Side-chain substitutions in a nanobody against a head-tail joining protein

The target was the head-tail joining protein of Endozoicomonas gorgoniicola, or possibly one domain of it: MQDELNDLHQQVLATFGQPVSITQDNYSFETTGIISRELAATGFNDNVLQPVTVISLDRTLSVKRGCLIESGGQRWVIDRPLKDDGHLIVWNLHEDRS

The starting binder was a nanobody (VHH): EVQLLESGGGLVQPGGSLRLSCAASGRTSSISIMAWFRQAPGKERELVSEIKPFGDTNYADSVKGRFTISRDNSKNTLYLQMNSLKPEDTAVYYCNAITLAFLGKSQYWGQGTLVTVSS

The predicted pose of the binder on its target:
């Protein structure tokens, strides 16, 4: 059961995703992520949806706030998770200004 | 396609230590979880320990405090430091890797390395 659901989510990643590099400390890991702009509520006292850039990643990666995302010459930093369906986690991204 | 090759098994007395290695080769940049499993004669293969790409670890209760999993990403090598070994740790230990590449998720196994803990 879980393997079949994982196969479906891997097909979604393969269909809609793009190659990404995820870096924490001195280690880079290459995988697939879906980068998009979505409307999201960003906190406990924020009742207004805002357009944000997000990345959907396999939940087993266990990425953390502060990880660097690179794809297509663009760079972002992982912020907080916005959604978790048990297979993919949607993370908020901020532009990397450094 | 990832190939995994274990080493470091052998015969050791109770209370002794061993360090297992698993060298990964091939398309290793998409390896996410690496793990050690073990299988004793007549038993099902069981998870011993796992390590995620950014260092989070998990251990079976039976080995917590005695075994330490680690990963050297520059050498694409997984390690298992086994201390305070007991006869019940006797098993074939298998390296396992999961890739999350663009074309999907794949799982790879090594051939195994035998650990015997006996007087």
């Amino acid at each position: 059961m879980q393997d079949e659901l994982n196969d479906l989510h891997q097909q979604v990643l393969a269909t809609f995703g793009q190659p990404v590099s995820i870096t924490q400390d001195n280690y880079s890991f290459e995988t697939t992520g879906i980068i998009s702009r979505e409307l999201a509520a960003t906190g406990f006292n924020d009742n207004v949806l805002q357009p944000v850039t997000v990345i959907s990643l396999d939940r087993t990666l266990s990425v953390k706030r502060g990880c660097l995302i690179e794809s297509g010459g663009q760079r972002w930093v992982i912020d907080r998770p916005l959604k978790d369906d048990g297979h993919l986690i949607v993370w908020n991204l901020h532009e990397d200004r450094s | 396609e990832v190939q995994l090759l274990e080493s470091g098994g052998g015969l050791v007395q109770p209370g002794g230590s061993l360090r297992l290695s698993c060298a990964a080769s091939g398309r290793t940049s998409s390896i996410s979880i690496m793990a050690w499993f073990r299988q004793a004669p007549g038993k099902e293969r069981e998870l011993v320990s796992e390590i995620k790409p950014f260092g989070d670890t998990n251990y079976a209760d039976s080995v917590k405090g005695r075994f330490t999993i680690s990963r050297d990403n520059s050498k694409n090598t997984l390690y298992l430091q086994m201390n305070s070994l007991k006869p019940e740790d006797t098993a074939v230990y298998y390296c396992n890797a999961i890739t999350l590449a663009f074309l999907g998720k794949s799982q790879y196994w090594g051939q195994g390395t035998l650990v015997t803990v006996s007087s």

Nothing was measured in a laboratory; every structure and every effect came from computational prediction. Residues are numbered sequentially along each chain, not by an antibody scheme, and belong to the binder unless marked as the target's.

The site spanned several target strands and nearby helices and loops. In CDR1, S29 and S30 hydrogen-bonded to target E30. In CDR2, F54 nestled among target I22, Q24, Y27, F29 and V63, while K52 and D56 made polar contacts with target S62 and K64. Framework residues R71 and N73 met target Y27. In CDR3, L100 lay against target D58 and L61, F102 against target T32, and K105 against target Q10. Each trial modified the best design so far, called the working design.

Trial 1. F54M/L100H/K105N ranked lower than the starting design and was not kept. It replaced the aromatic ring beside target Y27 and F29, put a polar ring where leucine had met target L61, and shortened the side chain at target Q10. The variant could not be placed reliably on the target, and no single substitution could be blamed.

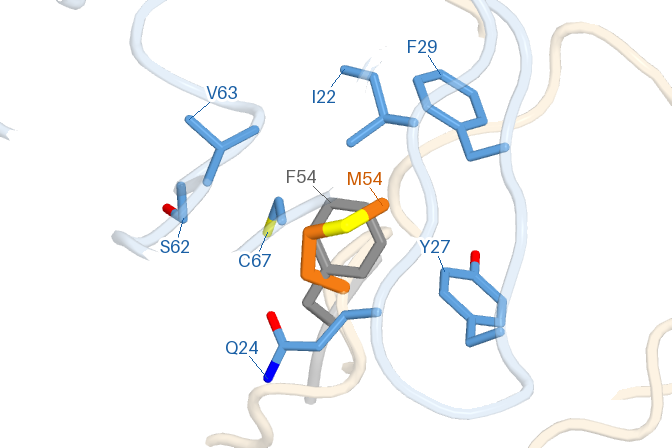
F54M is shown with target I22, Y27 and F29, the old side chain in gray, the new in orange and target residues in blue. Dashes in these pictures mark polar contacts in a single prediction; only those that persist from model to model count as bonds in the text.

Trial 2. With K52A/P53V/L100A, predicted binding was weaker. K52 had hydrogen-bonded to target S62, and both P53 and L100 had rested against target L61. No dependable new arrangement emerged, but the loss of a hydrogen-bond donor, proline's rigidity or leucine's bulk could each have contributed.

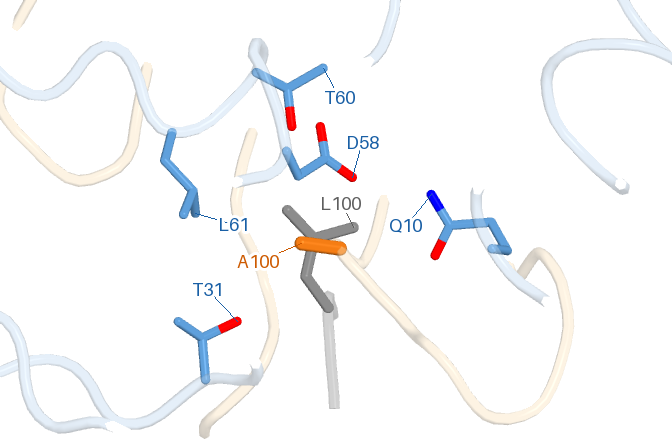
L100A is shown near target T31, D58 and L61.

Trial 3. S29E/F54T/F102N ranked worse and left the binding geometry uncertain. S29 had hydrogen-bonded to target E30, which a glutamate might repel. The other substitutions removed the rings covering target F29 and T32, so lost nonpolar contact was also a plausible cause.

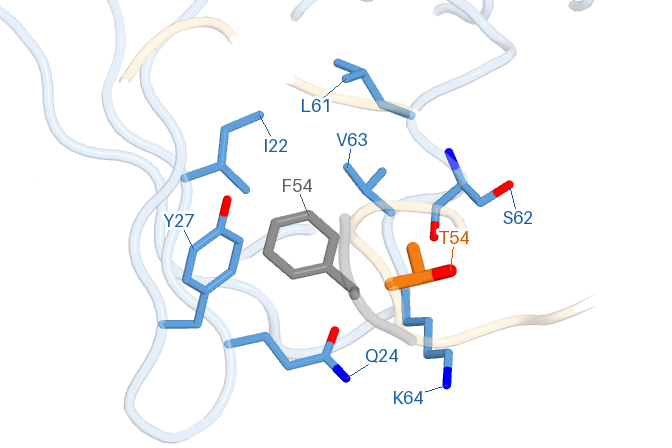
F54T is overlaid on the earlier pose, beside target I22, Q24 and Y27.

Trial 4. K52T/L100A/G104L was expected to hurt binding. It shortened the side chains reaching target S62 and L61 and added bulk where glycine had grazed target Q10. The new contacts were unresolved. L100A had now appeared in two losing variants, though never alone.

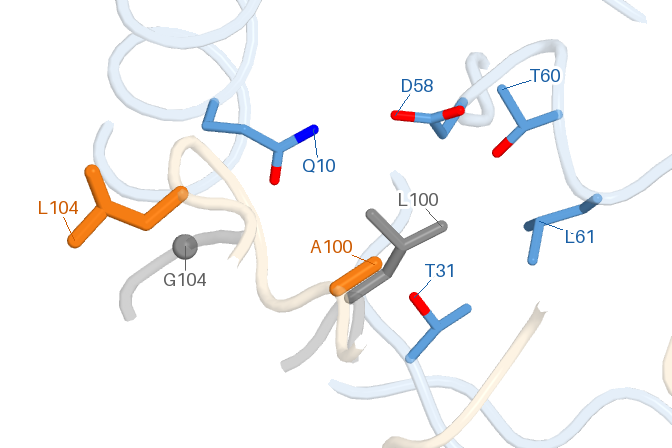
L100A and G104L are overlaid on the earlier pose, near target Q10, D58 and L61.

Trial 5. L100I ranked about the same, so the starting sequence remained the working design. Isoleucine preserved the contacts with target D58 and L61 and the backbone hydrogen bond to target T31, and a bond between backbones appeared at target T32. Either branched hydrophobic side chain seemed to fit, and the extra bond brought no evident gain.

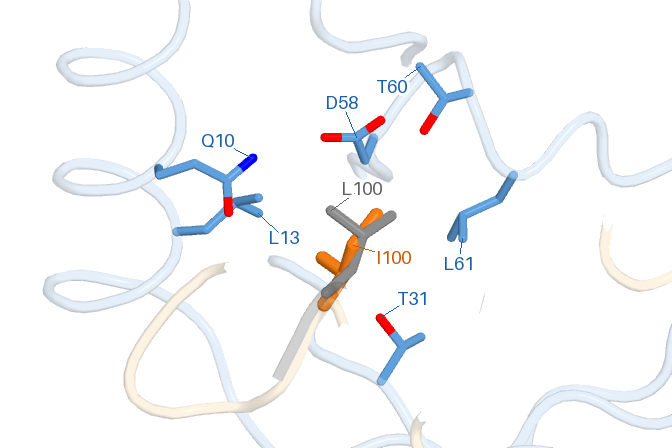
L100I appears with target T31, D58 and L61.

Trial 6. G104P weakened predicted binding, and the complex could not be modelled with confidence. Glycine had made only glancing contact with target Q10, so lost packing explained little. Proline restricts the backbone and lacks an amide hydrogen, and may have disturbed the shape of CDR3.

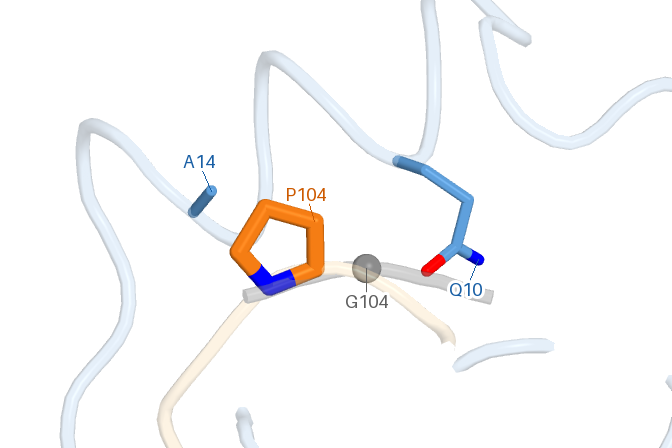
G104P is shown beside target Q10 and A14.

Trial 7. K52H/L100I/F102P left the ranking essentially unchanged and was not adopted. H52 kept the hydrogen bond to target S62 and added one to the backbone of target T60. However, P102 only brushed target T32, and the hydrogen bonds from positions 30, 100 and 102 disappeared. Gains and losses may have cancelled.

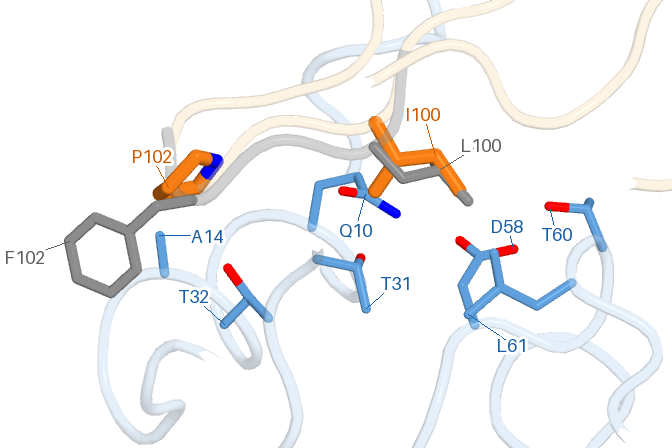
L100I and F102P appear with target A14, T32 and L61.

Trial 8. S30I/L100I/F102K ranked far higher and became the working design. K102 retained the backbone hydrogen bond to target T32 and reached the backbone of target A14 and G17, where carbonyl oxygens suit lysine's amino group. I100 bonded as in trial 5, while I30 gave up serine's bond to target E30. Elsewhere, K52 gained a bond to the backbone of target T60, and F54 met target T23. Since L100I alone had been neutral, the gain probably required one or both of its companions.

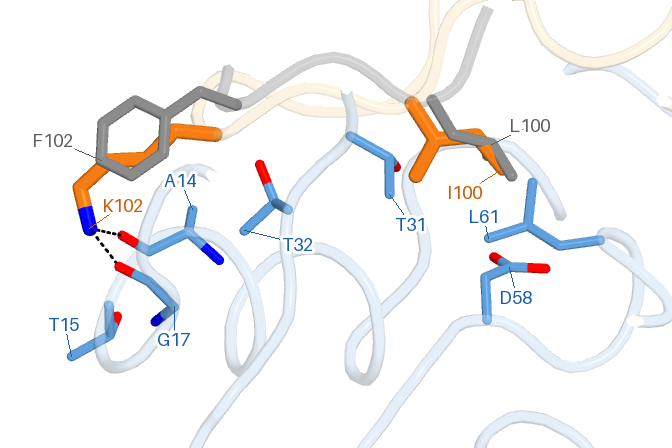
L100I and F102K appear with target A14, G17, T32 and L61.

Trial 9. F54S made predicted binding far weaker than that of the new working design. The phenyl ring had lain among target I22, T23, Q24, Y27, F29 and C67. The variant had no reliable placement, presumably because a small, polar serine could not fill this largely hydrophobic patch.

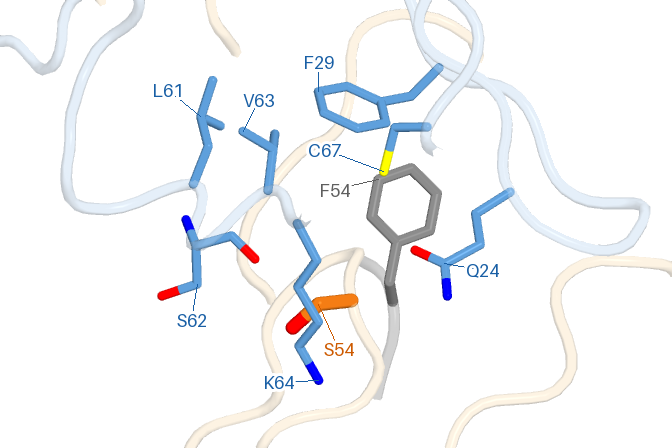
F54S is overlaid on the earlier pose, near target Q24, F29 and C67.

Trial 10. I30H ranked lower, although histidine made fuller contact with target E30. K52 lost its hydrogen bond to target T60, and I100 and K102 lost theirs to target T32. A closer fit in CDR1 may have shifted the other loops unfavorably.

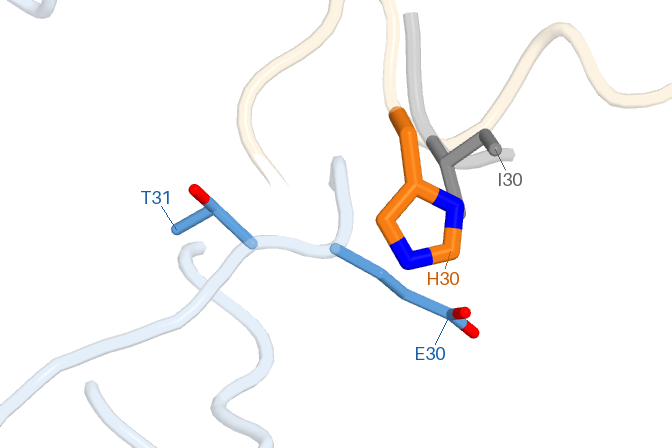
I30H is shown beside target E30 and T31.

Trial 11. I100R/A101P/K105G ranked far worse, with no trustworthy model of the complex. Arginine brought length and charge to a spot where isoleucine had fitted against target D58 and L61. Proline constrained the backbone near target T32, and glycine removed the side chain touching target Q10. Any of these could have unsettled CDR3.

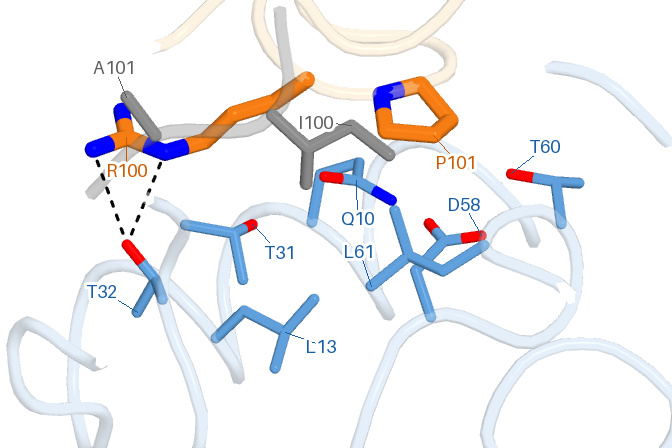
I100R and A101P appear with target T31, T32, D58 and L61.

Trial 12. With F54N, predicted binding was far weaker, and the binder's position became uncertain. Asparagine is larger than serine but still polar. Together with trial 9, this suggested that the patch around target I22, Y27 and F29 needed a broad nonpolar partner.

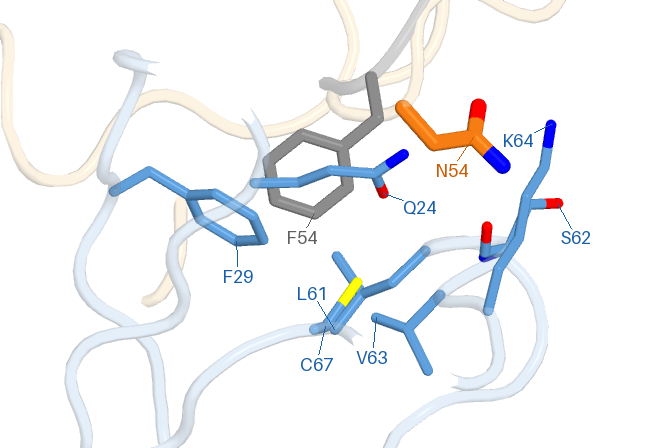
F54N is overlaid on the earlier pose, near target Q24, F29 and V63.

Trial 13. I31L/P53Y/I100G ranked far lower and yielded no clear binding mode. I31 had only skimmed target Y27 and F29. Tyrosine may have crowded the space P53 occupied against target F29 and L61, while glycine left no side chain to meet target D58 and L61. These effects could not be separated.

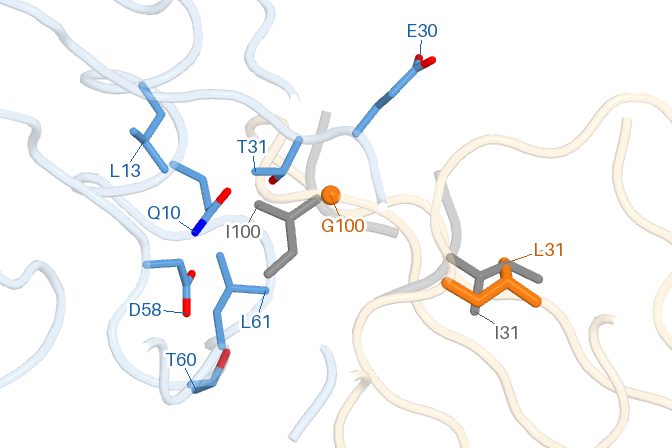
I100G and I31L are overlaid on the earlier pose, with target E30, D58 and L61.

Trial 14. K105F was expected to hurt binding greatly. Lysine had lain against target Q10, and a rigid, uncharged ring may have suited that polar neighborhood poorly. Because the variant's contacts could not be established, the size of the loss remained unexplained.

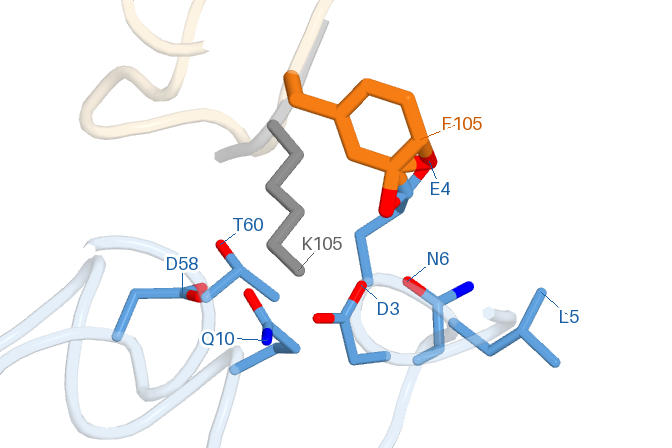
K105F is shown with target N6, Q10, D58 and T60.

Trial 15. I30H/F54H/D56Q ranked far worse and had no convincing placement. It combined a substitution already unfavorable alone, a smaller and more polar ring at position 54, and removal of the charge that had formed a salt bridge with target K64. The value of that bridge was therefore not isolated.

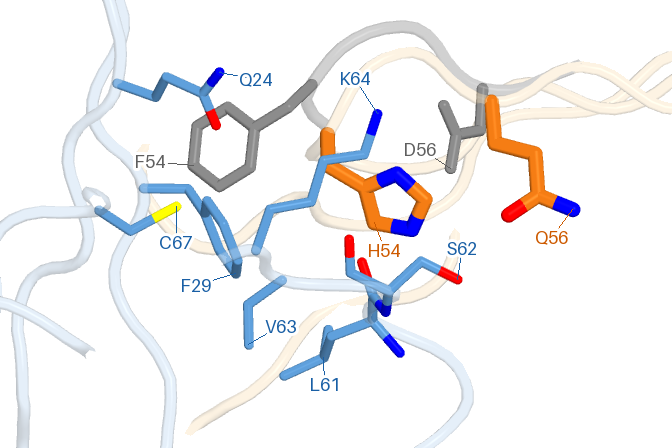
F54H and D56Q are overlaid on the earlier pose, near target F29, V63 and K64.

Trial 16. S29N/I30V/I33F gave weaker predicted binding. N29 still hydrogen-bonded to target E30, V30 stayed peripheral, and F33 reached target L61 as well as T60. Yet K52 lost its bonds to target T60 and S62, and F54 lost contact with target T23. The altered CDR1 may have displaced CDR2.

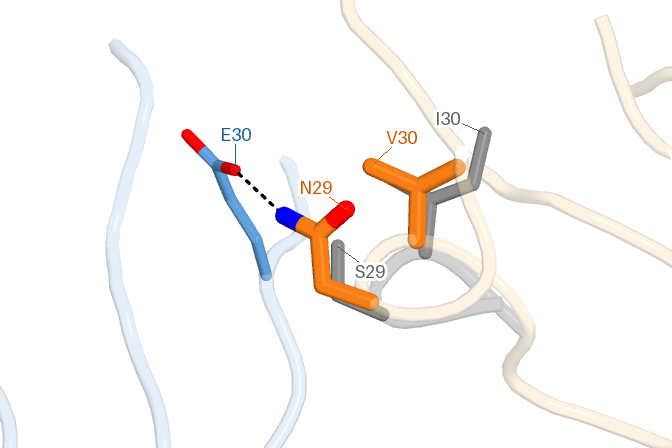
S29N and I30V are shown beside target E30.

Trial 17. A101L ranked higher and was carried into the working design. Alanine had scarcely reached target T32, whereas leucine settled against target T31. Covering the nonpolar part of that threonine apparently outweighed the loss of the backbone hydrogen bond from K102 to target T32.

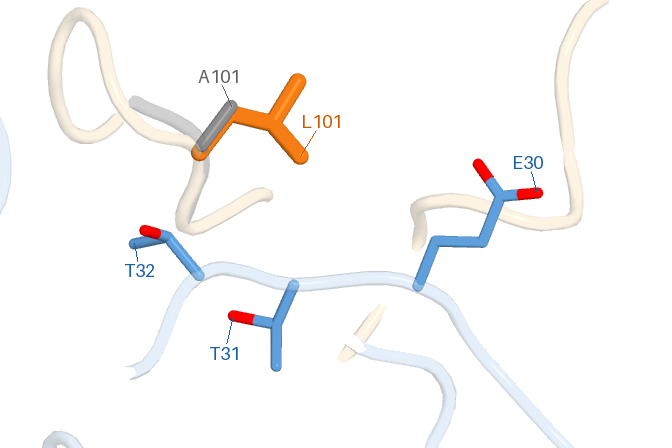
A101L appears with target E30, T31 and T32.

Trial 18. L103F/G104R/Q107H strengthened predicted binding and was kept. L103 had made no lasting contact, but F103 lay against target L13, T32, G33, I34 and L88, a mostly hydrophobic surface suited to a phenyl ring. R104 leaned on target Q10, and position 107 remained without a consistent partner. K105 gained a hydrogen bond to target T60. K102 recovered its bond to target T32 but left target A14, and I100 lost its bond to target T32. F103 offered the likeliest explanation, although it was not tested alone.

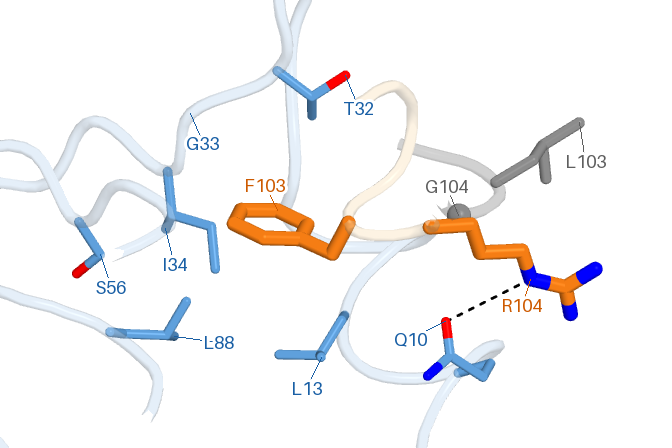
L103F and G104R appear with target Q10, L13, I34 and L88, the old binder overlaid on the new pose.

The best design overall carried S30I/L100I/A101L/F102K/L103F/G104R/Q107H. It ranked far higher than the start, and its interface was predicted with moderate confidence.

Its sequence was: EVQLLESGGGLVQPGGSLRLSCAASGRTSIISIMAWFRQAPGKERELVSEIKPFGDTNYADSVKGRFTISRDNSKNTLYLQMNSLKPEDTAVYYCNAITILKFRKSHYWGQGTLVTVSS

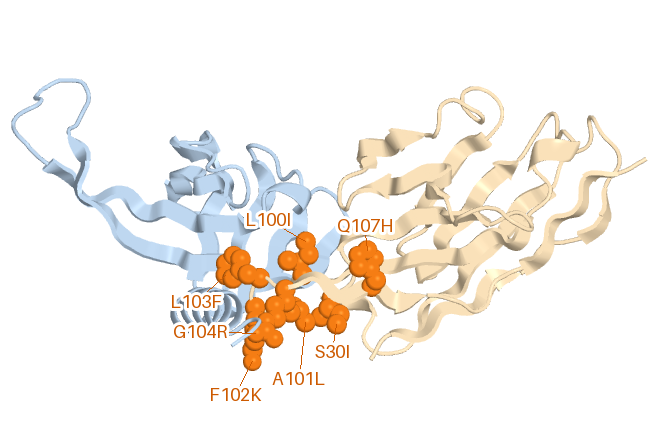
The whole final complex shows the target in pale blue and the binder in pale orange, with side chains that differ from the start as orange spheres.

Against this target, the predictions favored hydrophobic anchors in both CDR2 and CDR3. The clearest was phenylalanine at 54, against target I22, Y27 and F29. In CDR3, leucine or isoleucine at 100 suited target L61, and leucine at 101 suited target T31. Lysine at 102, phenylalanine at 103 near target L13, I34 and L88, and arginine at 104 were favored only as parts of combinations, as was isoleucine at 30. Polar partners surrounded these anchors: R27 and S29 at target E30, K52 at target T60 and S62, R71 at target Y27, and K105 at target T60.

The predictions argued against small polar residues at 54, histidine at 30, proline at 104 and phenylalanine at 105. Very small or polar residues at 100 were also suspect, though tested only in combinations. Added contact in CDR1 was best avoided when it came at the expense of hydrogen bonds in the other loops.